The target was phenylacetic acid degradation protein, from bacteria.

Target sequence: MKPDPVQLLLKRSEKEPFRQFMDLEVLEIKPGNALVAMRFSKKLQNIFGMLHGGAVFSLLDEAFQLACNAHGQVAVAQELTIYYLAPARAGARLLARVSEQHATRKTALYKAKVWEEDSEKMIARASAMAYRKGTDLPFNEKGELINES

Starting binder sequence: MDDIPQKYFTNLKEAEEALEEAAKKLSASSYSASELRDLKESLAKGDGVLRRVKGVYYFFKLLSPDDDDD

Backbone model:
């Protein structure tokens, strides 16, 4: 029996160097939807001591890659537009949810939000378009990337 | 990583109850009633659903009737 794409994706995600570098926590994966958490630690400060917009983007993009690939076929980012709405409190736990809004064979449209868990303050909103390649995820059952020579 | 706890069910009501029990056990979490409803709807569609609860991953999926030797 072919493994469930959500399980396969989690096993791969736990080995993802960028997720480890950013200390991102995967909370939920299902086809077309993902929830990821990130703590605003000092290493994520911008030049003003505020949460770096790139960190907010990185959290959201992690959720996006999980949501679009959880169907079990390779999808890549085609477009992502983010709107930064409010600063985050230092030390806050931030959540990003990405939700599929519409899909065709080649593309899928997503909406996303990032908010503070405790206060529910909205930090950012986004839209994203994924390009769907139609090939199976290149991971084995242990979550290892299958290299092609 | 191969030992991620997994919960498989052949009955939708049992799958929903197991998900509710996991959520209640960790009710200090801020997961809302609407989030739980969305997860139950995904289970009912036959989707695999993964959630992290207090540092442990749980995988929920309603089993196919292809396992008919029961």
């Amino acid at each position: 029996m072919k493994p469930d794409p959500v399980q396969l994706l989690l096993k791969r995600s736990e080995k993802e160097p960028f997720r480890q570098f950013m200390d991102l926590e995967v909370l939920e994966i299902k086809p077309g939807n993902a929830l990821v958490a990130m703590r605003f630690s000092k290493k994520l400060q911008n030049i003003f001591g505020m949460l770096h917009g790139g960190a907010v983007f990185s959290l959201l993009d992690e959720a996006f890659q999980l949501a679009c690939n959880a169907h079990g076929q390779v999808a890549v980012a085609q477009e992502l537009t983010i709107y930064y709405l409010a600063p985050a409190r230092a030390g806050a736990r931030l959540l990003a949810r990405v939700s599929e809004q519409h899909a065709t064979r080649k593309t899928a449209l997503y909406k996303a939000k990032v908010w503070e868990e405790d206060s529910e303050k909205m930090i950012a909103r986004a839209s994203a378009m994924a390009y769907r390649k139609g090939t199976d995820l290149p991971f084995n059952e242990k979550g290892e990337l299958i290299n092609e020579s | 990583m191969d030992d991620i706890p997994q919960k498989y069910f052949t009955n939708l009501k049992e799958a929903e109850e197991a998900l509710e029990e996991a959520a209640k056990k960790l009710s200090a979490s801020s997961y809302s009633a609407s989030e739980l409803r969305d997860l139950k709807e995904s289970l009912a569609k036959g989707d695999g659903v993964l959630r992290r609860v207090k540092g442990v991953y749980y995988f929920f999926k309603l089993l196919s009737p292809d396992d008919d030797d029961d």

All structures here were modeled, and every verdict on binding is a prediction drawn from them rather than a measurement.

Round 1 made two changes to the starting binder, D2V and D38S. D2, in a loop, had only grazed target K11, while D38, in helix 2, had a backbone hydrogen bond to target K30. The variant ranked better and became the template, the design on which further changes were made. V2 now rested against target E14, S38 added another hydrogen bond to target K30, and binder Y57 gained one to target E14. Removing a negative charge near that glutamate may have helped, but the two changes were not tested separately.

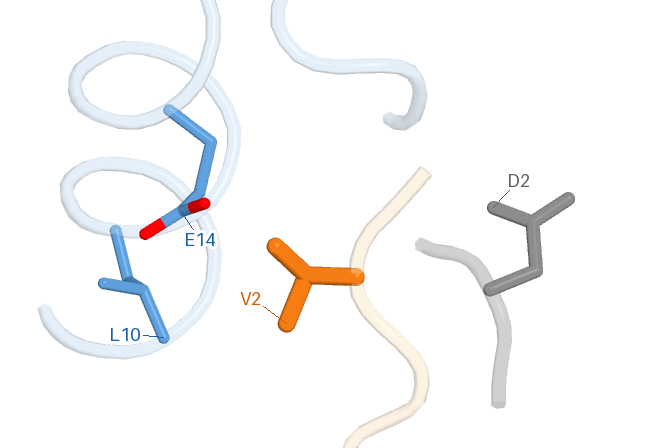
D2V beside target L10 and E14, with the old binder laid onto the new pose, the old side chain gray, the new one orange and target residues blue. The close-ups each come from a single predicted structure, whose polar contacts are dashed; the discussion ignores those that don't recur across predictions.

Round 2 tried E35D in helix 2, where the glutamate had leaned on target R97 and formed a salt bridge with it. Predicted affinity increased, and the change was kept. D35 preserved the salt bridge, and binder R51 picked up contact with target L27. Aspartate is one methylene shorter than glutamate, so it may have held the same charge pair with less flexibility to lose on binding.

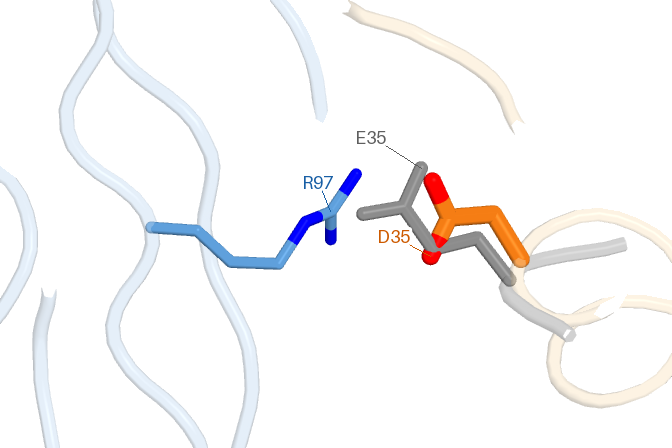
E35D shown with target R97.

Round 3 combined Q6N and Y8K in strand 1, V49I in strand 2 and D70N at the C terminus. Q6 and Y8 had brushed target Q7, V49 had lightly touched target I29 and K30, and D70 had no lasting contact. The variant ranked far worse and was dropped. It could not be placed reliably on the target, so its contacts offered no explanation. Losing an aromatic side chain or crowding strand 2 might have disturbed the binder's sheet, but no single change could be blamed.

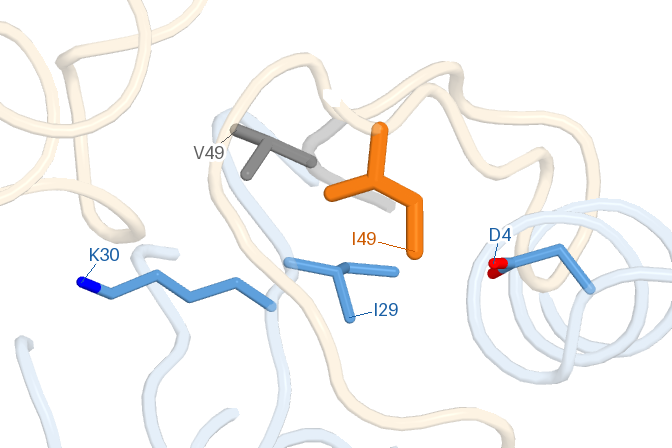
V49I overlaid on the template's pose, with target D4, I29 and K30.

Round 4 made the single change R51I in strand 2. The arginine had lain against target L27 and E28 and formed a salt bridge with the latter, while also sitting close to the positive charge of target R97. Computed binding went up, giving a new template. I51 stayed against target E28, binder Y31 gained packing and a hydrogen bond with that same glutamate, and binder S30 gained a hydrogen bond to target E117. Relief of the repulsion between arginines, along with a closer approach of the binder's loop, probably outweighed the lost salt bridge.

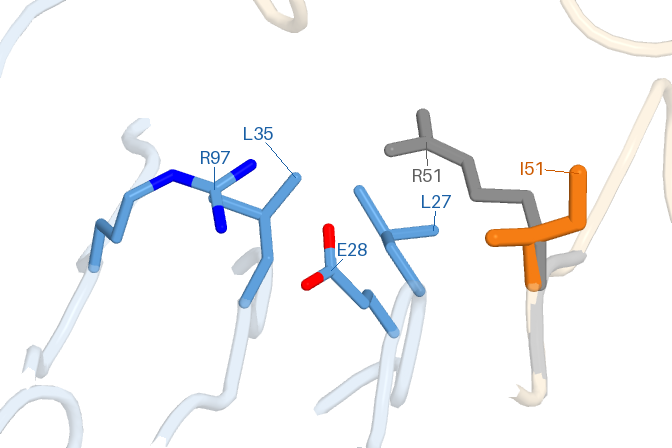
R51I among target L27, E28, L35 and R97.

In round 5, K61N replaced a strand 3 lysine that had formed a salt bridge with target D4. Predicted binding was greatly reduced, so the lysine stayed. N61 made a hydrogen bond to target D4 instead. Binder Q6 gained a hydrogen bond to target Q7, but binder S29 lost its backbone bond to target W115 and binder S42 its packing against target K30. A short, neutral amide was apparently a poor substitute for the charge pair in this template.

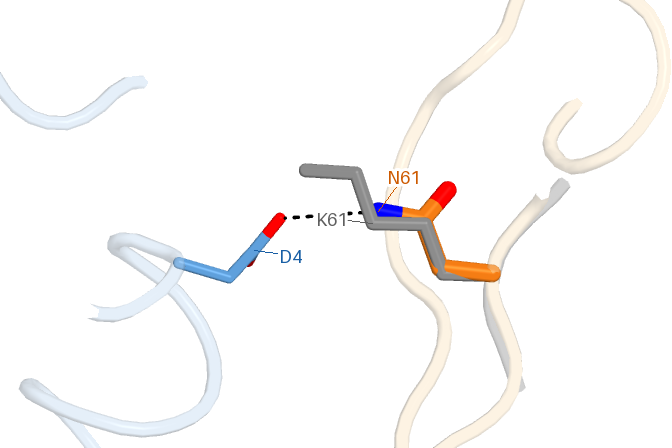
K61N shown with target D4.

Round 6 brought together Q6N, N11D, S30Y and F59Y. Q6 had touched target Q7, the loop residue N11 had no regular partner, S30 had hydrogen-bonded to target E117, and F59 in strand 3 had covered target D4, V6 and Q7. This design ranked better, and all four changes were carried forward.

Y30 spread over target L27, L35 and L95, with a hydrogen bond to target R93 and a backbone bond to target R97. Y59 retained the ring's packing and added a hydrogen bond to target D4, whereas N6 only skimmed target Q7 and D11 remained unengaged. Although neighboring binder residues S29 and Y31 lost some contacts, covering the leucine patch with a large ring was a plausible source of the gain. S30Y was not tested alone, however.

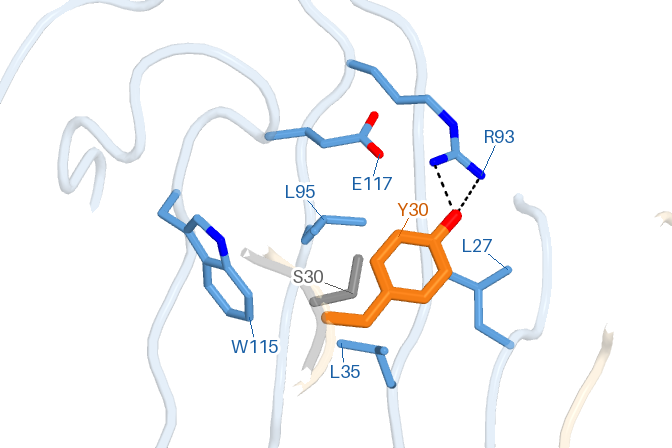
S30Y among target L27, L35, R93, L95, W115 and E117.

Round 7 tested D47Q at a loop position that had rested on target P31. Predicted binding was essentially unchanged, and the template kept D47. Q47 lay on the same proline, and binder Y8 gained a contact with target M1. A proline ring offers no charged partner, which may be why an acid and an amide served equally well.

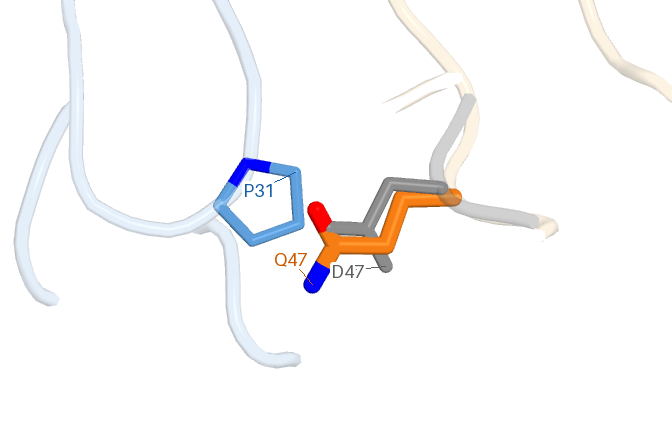
D47Q next to target P31.

Round 8 paired S27H with D66E. S27, in a loop, had packed against target E117 and hydrogen-bonded to it, while D66 in helix 3 had no persistent contact. The pair ranked about level with the template and was not adopted. H27 kept the packing without the hydrogen bond, and binder Y30 bonded to target E117 instead. Binder S29 shifted from target E117 to target W115 and E120, and binder L39 lost touch with target E28. The gains and losses seemed to cancel.

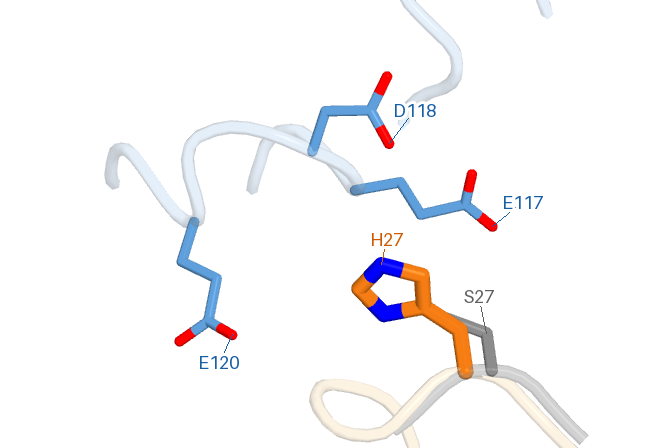
S27H with target E117, D118 and E120.

Round 9 applied S27H alone, again replacing the serine bonded to target E117. Computed binding held steady, and the template stood. H27 lay against that glutamate, and binder S29 and Y30 rearranged as before. This suggested that the loop had two comparable ways to sit, and that D66E had not been masking an effect.

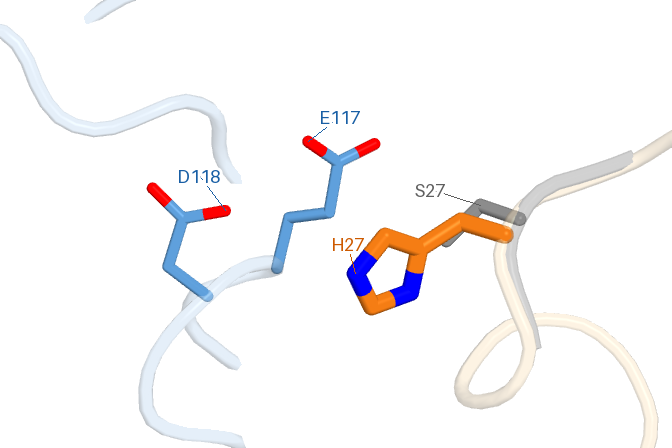
S27H beside target E117 and D118.

Round 10 introduced V2P, Y30I, D35E and Y59F. V2 had contacted target K11 and E14, Y30 had covered the leucine patch, D35 had paired with target R97, and Y59 had bonded to target D4. Predicted affinity decreased, and none of the changes was kept. P2 made no stable contact. I30 reached target L95 and E117 but gave up the other leucines and the bonds to target R93 and R97. E35 retained its salt bridge, and F59 its packing without the hydrogen bond. The losses at binder positions 2 and 30 were likely contributors, as was reversing the favorable E35D.

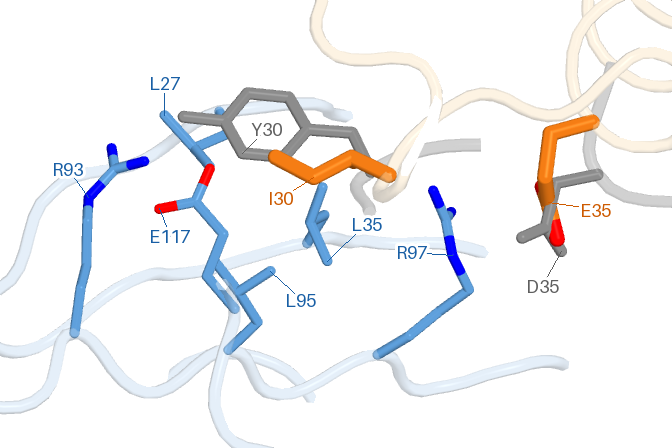
Y30I and D35E with target L27, L35, R93, L95, R97 and E117.

Round 11 combined Y8W, D35S, R52A and Y59Q. Y8 had been in marginal contact with target Q7, D35 had paired with target R97, and Y59 had lain across target D4, V6 and Q7. R52, in strand 2, had packed against target E25 and L27, with a salt bridge to the first and a backbone hydrogen bond to the second. Computed binding went down sharply, and the variant was discarded. No trustworthy arrangement of the complex emerged. Removing charge pairs and an aromatic ring at once probably took away too much support, though the individual costs remained unknown.

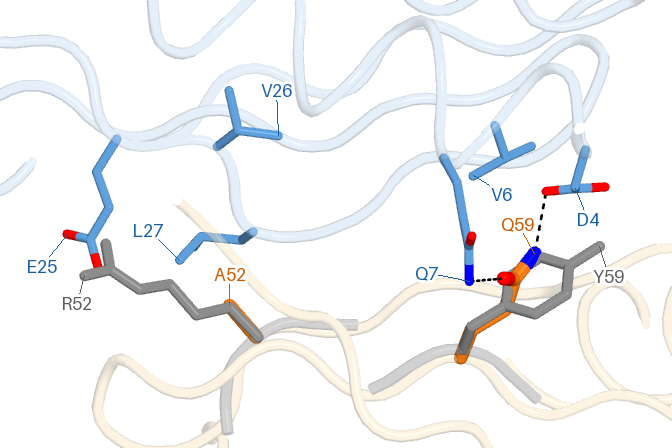
Y59Q and R52A with target D4, V6, Q7, E25, V26 and L27.

Round 12 tried N6D, D47L and Y59L. N6 had grazed target Q7, D47 had sat on target P31, and Y59 had engaged target D4, V6 and Q7. The result ranked far worse, leaving the template in place. Again the binder's position was too uncertain for contacts to be read. Like the previous variant, this one lacked a ring at binder position 59, which hinted that the ring mattered, although both carried other changes that could have been responsible.

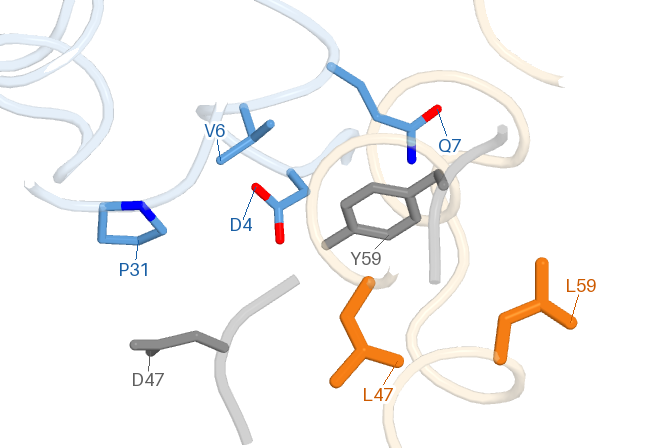
Y59L and D47L overlaid on the template's pose, with target D4, V6, Q7 and P31.

In round 13, E41D shortened a helix 2 residue that had no consistent contact with the target. Predicted affinity stayed about the same, and the change was not retained. D41 found no partner either, so exchanging one acid for another here presumably left the interface alone.

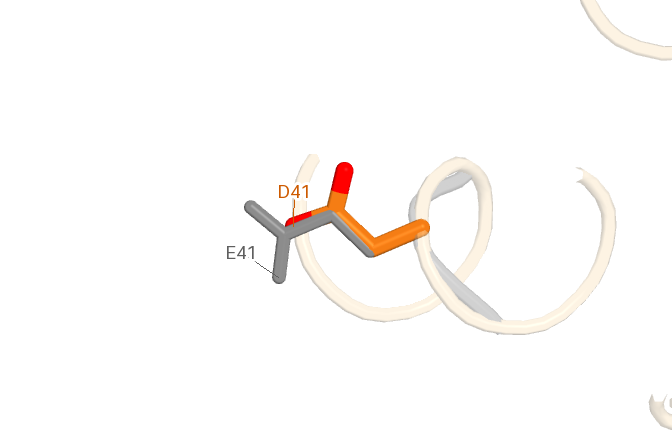
E41D, with no target residue near enough to be drawn.

Round 14 joined E17A in helix 1 to S27H. E17 had no settled target contact, and S27 had its hydrogen bond to target E117. There was no appreciable change in predicted binding, and the template remained. A17 stayed out of the interface, while H27 rested on target E117 with the familiar shifts of binder S29 and Y30. The alanine appeared to add nothing to the histidine.

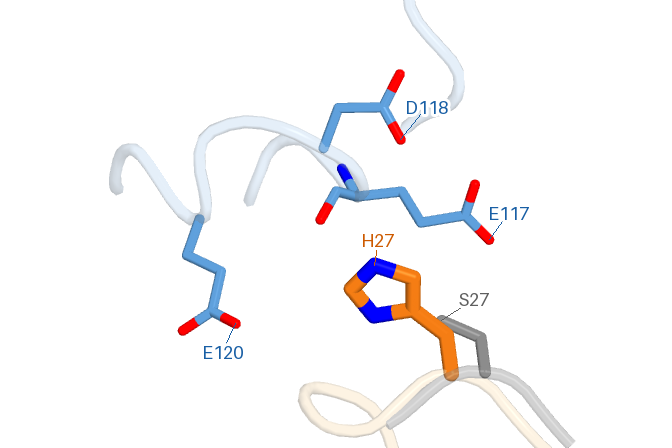
S27H near target E117, D118 and E120.

Round 15 combined S27H with P5I in strand 1 and D69A in helix 3. Of the old residues, only S27 had a steady partner, target E117. Predicted binding improved, and this variant became the template. H27 lay against target E117, binder S29 again moved to target W115 and E120, binder V2 gained contact with target L10, and binder I4 lost contact with target K11.

Since S27H alone had been neutral, the gain probably involved P5I or D69A. Neither new residue engaged the target, so the contacts did not clearly explain it. One possibility was that isoleucine, which suits a strand better than proline does, steadied the binder's N-terminal segment.

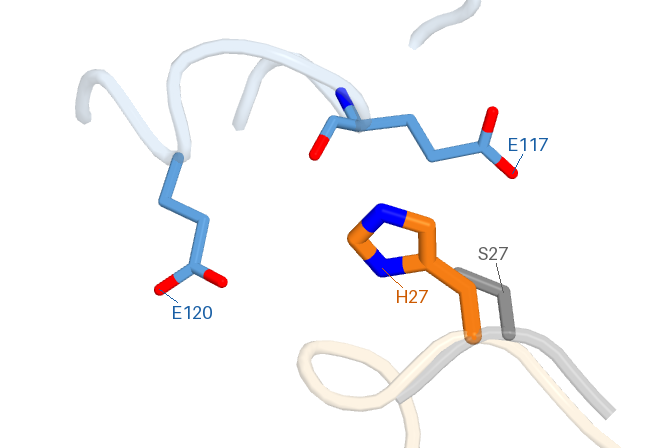
S27H shown with target E117 and E120.

Round 16 made the changes D47Q, Y59F and D66E. D47 had touched target P31, Y59 had covered target D4, V6 and Q7 while hydrogen-bonding to the aspartate, and D66 had no regular partner. The variant ranked about the same and was set aside. Q47 and F59 preserved the packing, and although the hydroxyl's bond disappeared, binder K61 regained a salt bridge with target D4, which may have compensated.

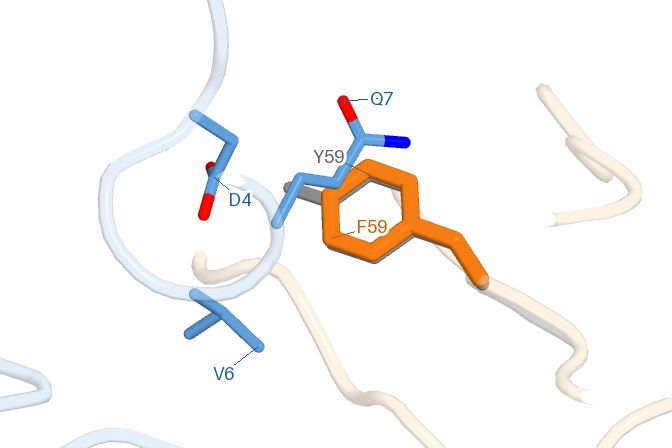
Y59F with target D4, V6 and Q7.

Round 17 isolated Y59F, removing only the hydroxyl that had bonded to target D4. Computed binding was effectively unchanged, and the template kept its tyrosine. F59 covered the same target residues, and binder K61 again paired with target D4. The ring thus seemed more important than its hydroxyl, at least with a lysine available to take over the aspartate.

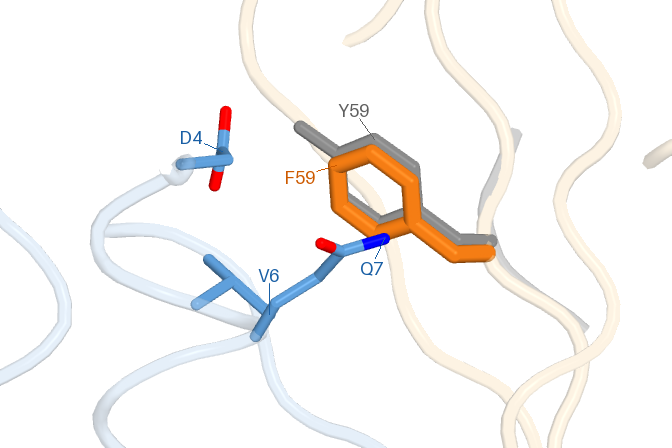
Y59F beside target D4, V6 and Q7.

The best design overall came from round 15. It ranked far better than the start, had a confidently predicted interface, and carried D2V, P5I, Q6N, N11D, S27H, S30Y, E35D, D38S, R51I, F59Y and D69A.

Final binder sequence: MVDIINKYFTDLKEAEEALEEAAKKLHASYYSASDLRSLKESLAKGDGVLIRVKGVYYYFKLLSPDDDAD

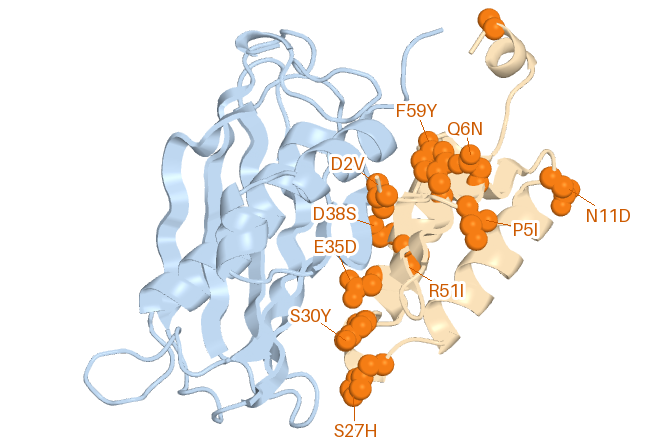
The whole final complex, with the target pale blue, the binder pale orange and the side chains that differ from the start as orange spheres.

Taken together, the predictions favored a binder whose strand 2 paired with the target's strand, through backbone bonds from binder L50 and R52 to target I29 and L27. Binder R52 also formed a salt bridge with target E25, and binder V2, I4, L50 and Y57 gathered around target L10. Most of these contacts were present from the start and were not probed individually.

Around that center, the clearest preferences were for isoleucine over arginine at binder position 51 and aspartate over glutamate at 35, both near target R97. With less certainty, because the changes came in groups, the predictions favored tyrosine at 30 over target L27, L35 and L95, a small hydrogen-bonding residue at 38 beside target K30, and valine at 2. At binder position 59, tyrosine and phenylalanine served equally against target D4, V6 and Q7. Binder positions 27, 41 and 47 tolerated histidine, aspartate and glutamine, respectively.

The predictions argued against placing a positive charge beside target R97 and against leaving target D4 poorly partnered, since K61N was very costly when binder position 59 held phenylalanine. They also disfavored the combinations that removed an aromatic ring at binder position 8, 30 or 59, including the one that stripped away the charges facing target E25 and R97.